Changes to a minibinder against an Mrr domain protein

The target was a restriction endonuclease type IV Mrr domain-containing protein from Leotiomycetes, possibly just one domain of it.

Target sequence: MPTSLPSFLEYASRVGLDVGSTTYVGTHYEYTVQCAFGRLGMSLKRIGGKSDYGIDLLGTWGLPSTSAGEPLKVLIQCKAMKQKLGPAVARELEGAFVGAPNGWRGAGVLGLLVSQNSATKGVREALGRSRWPMGYVLCTPEGKVLQMLWNRRAEQEGLEGMAVGLKYAGGGIAQKEVVLMWNGEAFNE

Starting binder: MEEAKKLLKELKELSKKINTASDEEGVELRKKAKKIIFYLFANYPELKNIVFKVFINPDIEID

Backbone model:
Amino acid sequence: MPTSLPSFLEYASRVGLDVGSTTYVGTHYEYTVQCAFGRLGMSLKRIGGKSDYGIDLLGTWGLPSTSAGEPLKVLIQCKAMKQKLGPAVARELEGAFVGAPNGWRGAGVLGLLVSQNSATKGVREALGRSRWPMGYVLCTPEGKVLQMLWNRRAEQEGLEGMAVGLKYAGGGIAQKEVVLMWNGEAFNE
Amino acid sequence: MEEAKKLLKELKELSKKINTASDEEGVELRKKAKKIIFYLFANYPELKNIVFKVFINPDIEID
């Protein structure tokens, strides 16, 4: 029964899923993101589907800023499409906060938009204007995190003190992979 | 608070079923779970921590 990338791949092979289908590609990407973000310290579970708010993964993020208290909660929307995202997708993610605006004051919840492309100028501007704690992550279909950015509201919810560093992905590839640093030191576990 | 307790118990059961369902069998289960989660976010925002905990780990006690 799939609850992770390896179990999904085993299930897909056993039942012969169409690997070219948009449903397969989307589900595979969601599990790929789950796996990659686990290496960033997140514990995520799929809630799937394209119904209300478009949220695909939900879970917690154990940050140094929250080590003595409740971990930061994360709501994640994955977009597996190859096209770059426009700013309307950031507004779609904002809908995930609509249901409880007063109850989320100091709530420790972060919304992340995840895509296989770098953030466009429109997306960067929409995140910056948003009143909600939101970020953007470039995650390749292979599970490499290449870009991560967040807005001022997200810093206020727990990301103040975190910085994005870059390291080479290895193997002579010039592409740099994200390393998360807390107060100047890498903290990925 | 009877509505919230009932919904949390239902969410707990859905989360358990999701853990053992195939991805295709789980489509409807996850739709139901998502509706409950966001309904509780909207109507019982003080419960958001327990909603996350119950969905992530359905073996916790909510009594």

All structures and outcomes here are computed predictions, not laboratory measurements.

Round 1. S15K/R30L/P45A changed a serine hydrogen-bonded to target K45, an arginine against target R46 and I47, and a proline on target G103. Incorporating them was predicted to reduce affinity, so the starting binder remained the reference. No reliable pose emerged. A lysine beside K45 might be repelled, but the three changes could not be separated.

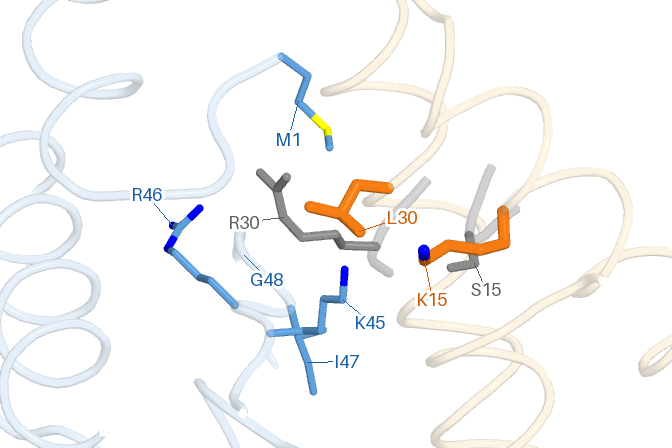
R30L and S15K with target K45, R46 and I47, showing old side chains in gray, new ones in orange and target residues in blue. Each close-up shows one of several predicted models, with close polar atoms joined by dashes; a bond that most other predictions lack is treated as absent in the text.

Round 2. I18R replaced a first-helix isoleucine that grazed target K45. It appeared to impair predicted binding and was dropped. The variant could not be placed confidently, perhaps because it brought positive charge toward target K45 and R46.

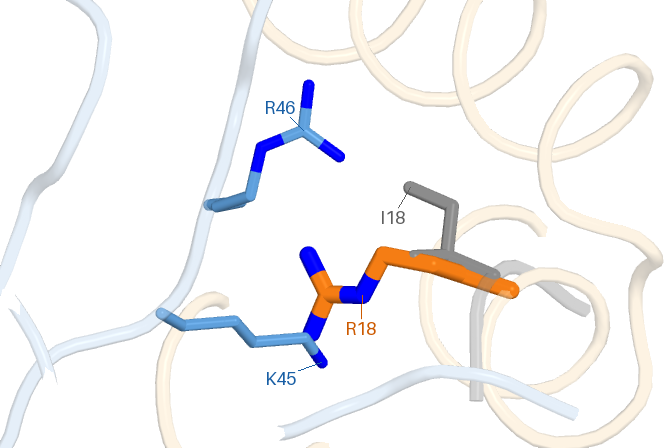
I18R, overlaid on the earlier pose, with target K45 and R46.

Round 3. S15G/K34R/F38Y changed the serine bonded to target K45 and two second-helix residues. Binder K34 lay on target I47 and hydrogen-bonded to the G48 and I55 backbone, while F38 contacted target Y53, I55 and A96. With these applied, predicted binding went down, and the reference stood. The pose was uncertain, and no single change could be blamed.

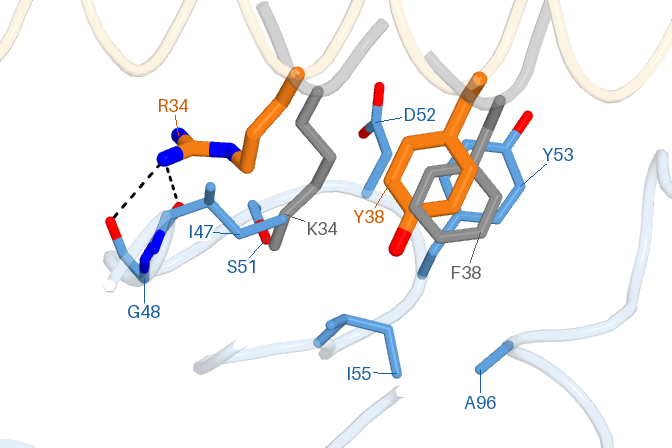
K34R and F38Y with target I47, G48, Y53, I55 and A96.

Round 4. F41V/A42V altered second-helix neighbors, one resting on target W104 and the other brushing target G99 and A100. Of the reference and this variant, the reference was the better predicted binder. The variant lacked a dependable pose, which either valine might have caused.

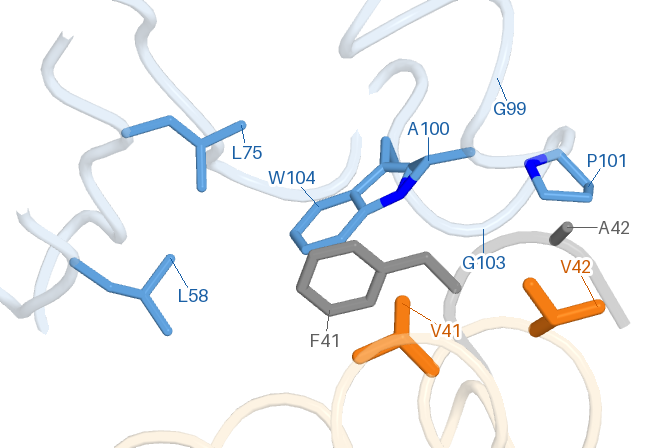
F41V and A42V with target G99, A100 and W104.

Round 5. A21I enlarged a loop residue in marginal contact with target M1 and P2. Incorporating it left predicted affinity about the same, and it was not kept. The isoleucine found no steady partner, so its extra hydrophobic surface probably went unused.

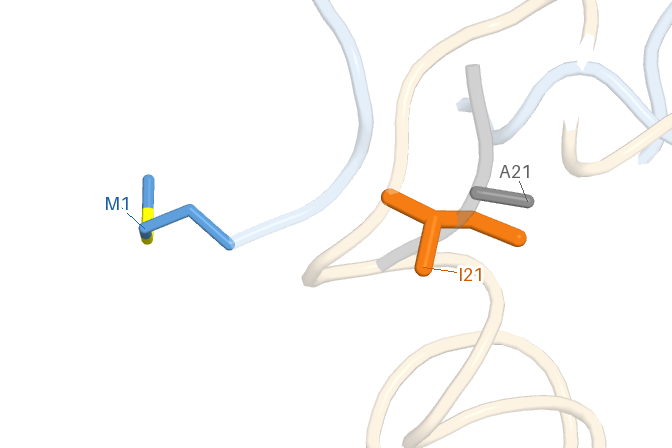
A21I with target M1.

Round 6. F41V alone shortened the side chain resting on target W104. It appeared to improve predicted binding greatly, and the variant became the reference. The valine contacted both target G103 and W104. Binder F38 shifted from target I55 to W104, and binder K34 gained a hydrogen bond to the target D52 backbone. The smaller residue probably let the helix seat better, and the result implicated A42V in round 4.

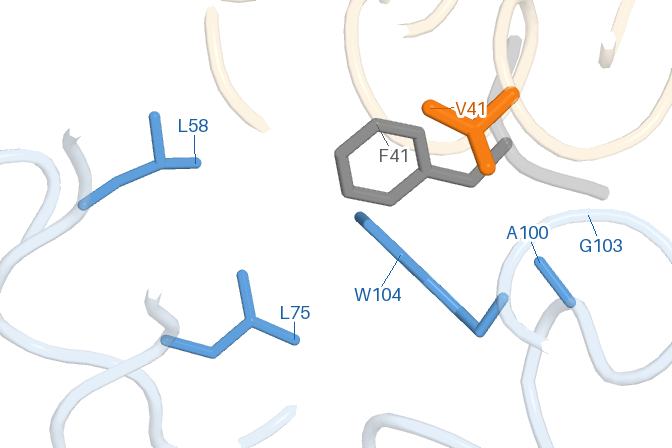
F41V with target A100, G103 and W104.

Round 7. K34T/N49G replaced the lysine bonded to the backbone of target D52 and I55, and a third-helix asparagine bonded to target K73. With both applied, predicted binding fell sharply, and they were discarded. No credible pose remained. Threonine probably could not match the lysine's reach, and glycine had no side chain to offer K73, though neither was tested alone.

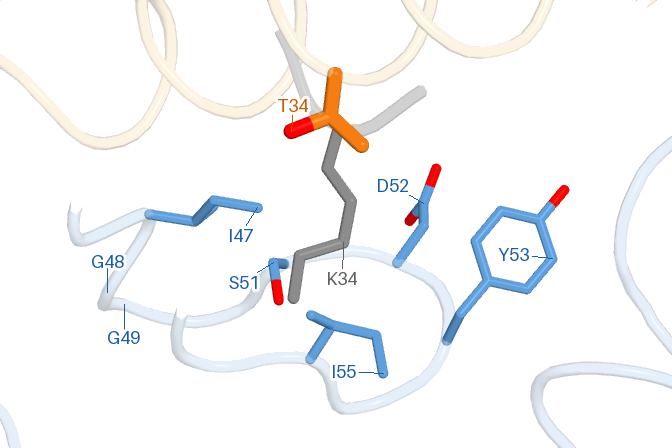
K34T with target I47, D52, Y53 and I55.

Round 8. S22N/F38V/F52E changed a loop serine grazing target M1, P2 and Y11, and two phenylalanines touching target W104. Binder F52 also covered target L58, G59, K73 and L75. Of the two designs, the reference was by far the better predicted binder. The variant had no reliable pose. Burying glutamate in that largely nonpolar patch was one plausible cause.

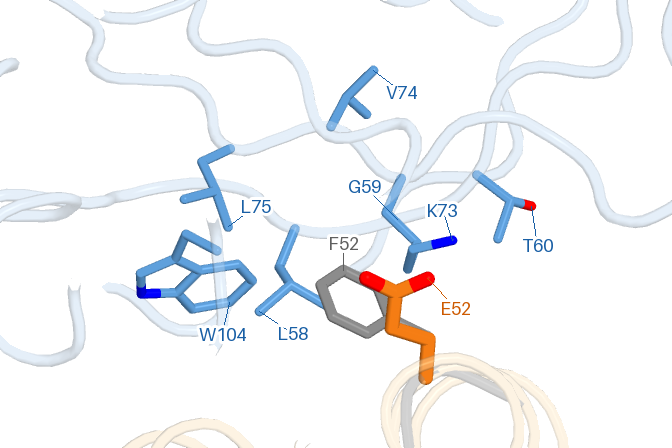
F52E, overlaid on the earlier pose, with target L58, K73, L75 and W104.

Round 9. R30K/K34W/F55Q changed three residues surrounding target I47. Binder F55, in the third helix, also lay against target K45 and L58. Incorporating them was predicted to reduce affinity greatly, and none was kept. The binder could not be placed confidently. Losing the K34 hydrogen bonds or the nonpolar F55 ring could each have contributed.

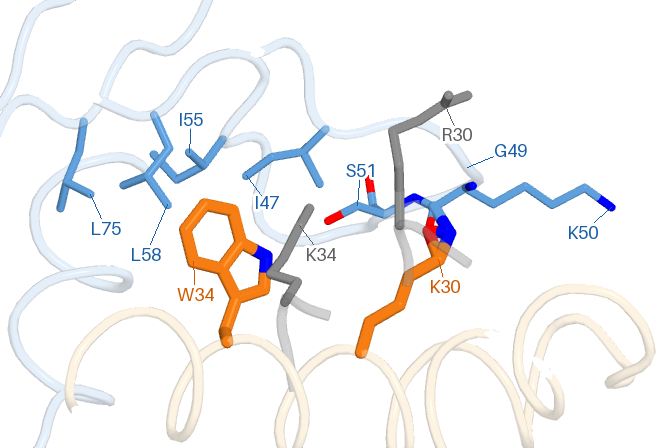
K34W and R30K with target I47, I55 and L58.

Round 10. N19Q/F38E/F55V altered an asparagine hydrogen-bonded to target K45, the ring on target Y53, A96 and W104, and the ring on target K45, I47 and L58. The set appeared to impair predicted binding severely and was dropped. The pose was unresolved, possibly because two large hydrophobic side chains went at once.

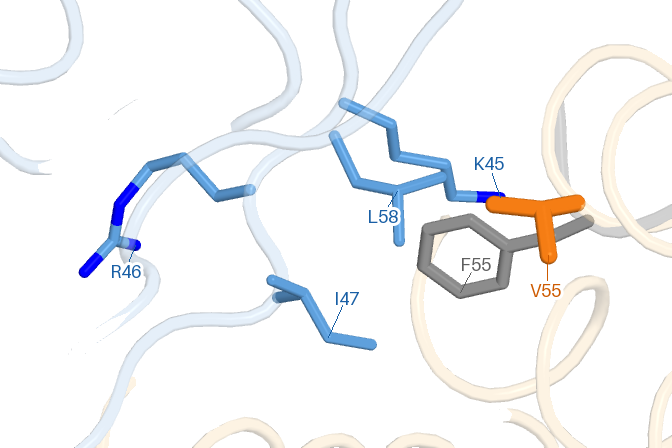
F55V, overlaid on the earlier pose, with target K45, I47 and L58.

Round 11. S22L replaced the loop serine that skimmed target M1, P2 and Y11. With it applied, predicted binding went down steeply, and the reference stood. No trustworthy pose emerged. Serine just before a helix often caps its first turn, so leucine may have disturbed the binder itself.

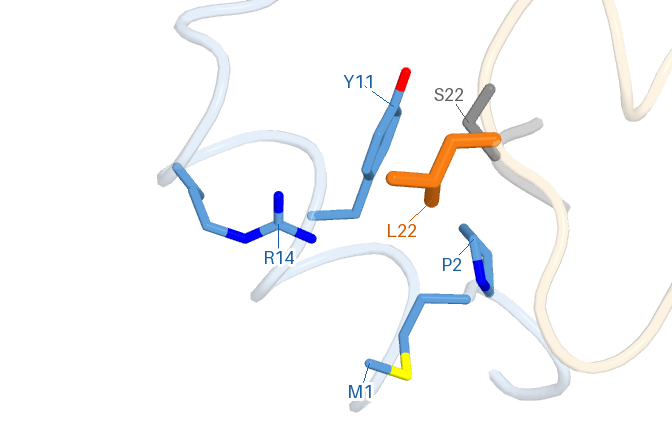
S22L with target M1, P2, Y11 and R14.

Round 12. S22V/K53N changed that serine and a third-helix lysine salt-bridged to target E70. Of the two designs, the reference was the better predicted binder. The valine rested on target Y11, but the asparagine hardly reached E70, and binder D23 lost its salt bridge to target R46. The missing charge pairs probably outweighed the new contacts.

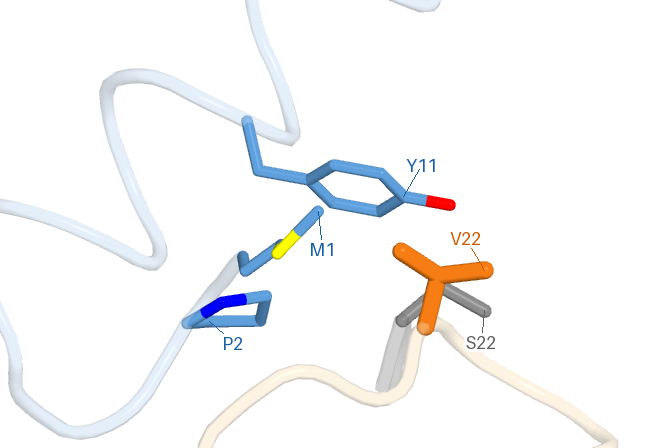
S22V with target M1, P2 and Y11.

Round 13. T20L/D23E/F52I changed a threonine grazing target M1, the second-helix aspartate paired with target R46, and the ring over target L58. Incorporating them was predicted to boost affinity, and the variant became the reference. Binder E23 kept the salt bridge, contacted target P2, F8 and Y11, and hydrogen-bonded to Y31 and, through its backbone, Y11. Binder I52 kept the old contacts except target L75, while L20 still only grazed M1. The glutamate's longer reach was an attractive explanation, but it was never isolated.

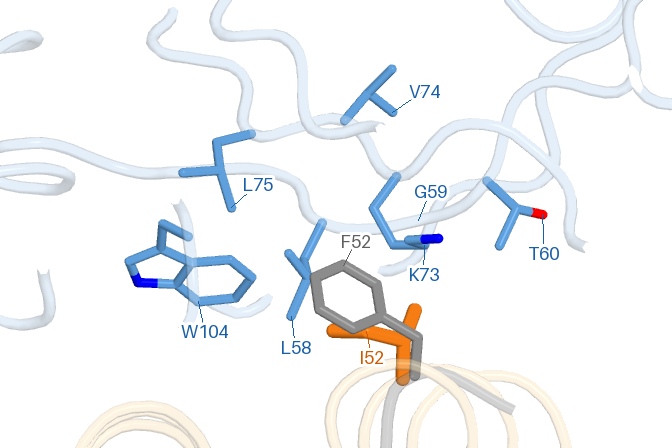
F52I with target L58, G59, K73, L75 and W104.

Round 14. S22F replaced the loop serine, by then resting on target Y11. It appeared to impair predicted binding badly and was not kept. The ring contacted target Y11 and R14, but the backbone hydrogen bond from binder E23 to Y11 disappeared. As with leucine, a bulky residue may have unsettled the start of the second helix.

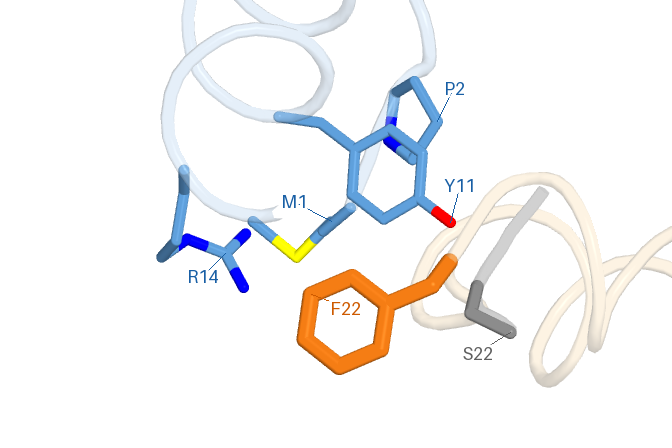
S22F with target Y11 and R14.

Round 15. R30E reversed a charge close to target R46. The arginine had lain against R46 and I47 and hydrogen-bonded to the R46 backbone. With the change applied, predicted binding dropped sharply, and the reference stood. No confident placement remained. The arginine's packing and backbone bond probably mattered more than the repulsion, and glutamate cannot donate that bond.

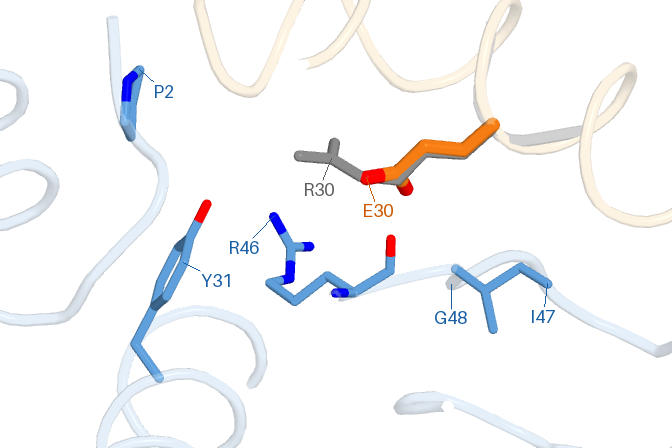
R30E, overlaid on the earlier pose, with target R46, I47 and G48.

Round 16. L20M/S22F changed the leucine brushing target M1 and the serine on target Y11. Of the two designs, the reference was much the better predicted binder. The methionine made no steady contact, and binder E23 again lost its backbone bond to Y11. Given round 14, S22F probably sufficed to explain the result.

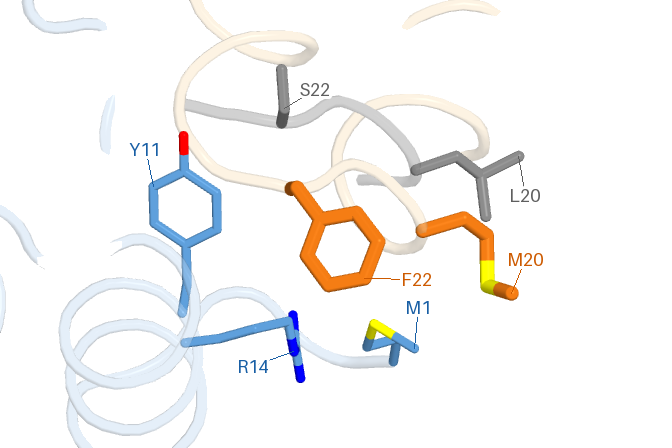
S22F and L20M with target M1, Y11 and R14.

Round 17. F38L/K48A shortened the residue on target Y53 and W104, and a third-helix lysine that touched target K73 and bonded to the G103 and A107 backbone. Incorporating them was predicted to boost affinity, and both were kept. Binder L38 only brushed target A100 and W104, and A48 retained just K73. However, binder K34 gained a salt bridge to target D52, R30 bonded to the target G48 backbone, and V41 reached target A100. Less bulk may have let the helices settle, though neither change was tested alone.

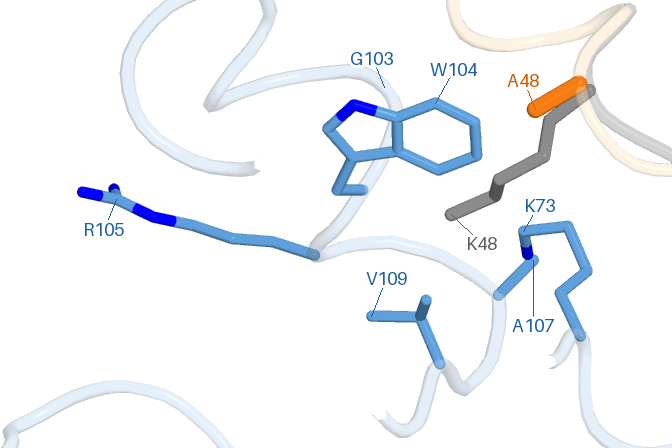
K48A with target K73, G103 and A107.

That variant was the best overall. It carried T20L/D23E/F38L/F41V/K48A/F52I and was predicted to bind far better than the starting binder.

Final binder: MEEAKKLLKELKELSKKINLASEEEGVELRKKAKKIILYLVANYPELANIVIKVFINPDIEID

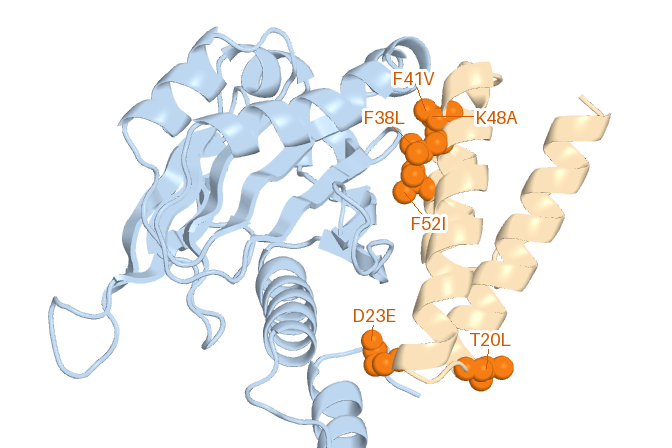
The final complex, with the target in pale blue, the binder in pale orange and side chains that differ from the start as orange spheres.

The predictions favored a nonpolar center of moderate bulk. Binder I37, I52, F55 and I56 covered the target surface around I47, L58 and G59, while V41 met target A100, G103 and W104. Valine in place of phenylalanine at binder position 41 was the one gain traced to a single change. Leucine at 38 and alanine at 48 were favored as a pair.

Around that center, the predictions favored polar side chains with suitable reach. Binder S15 and N19 hydrogen-bonded to target K45, and binder N49 to target K73. Binder E23, K34 and K53 paired with target R46, D52 and E70, respectively. Binder R30 bonded to the target backbone despite the like charge nearby, and a small serine suited position 22.

The predictions disfavored arginine at binder position 18, bulky hydrophobic residues at 22, glutamate at 30 and probably valine at 42. Charged or polar replacements at 38, 52 and 55 also fared poorly, although only ever in combination with other changes.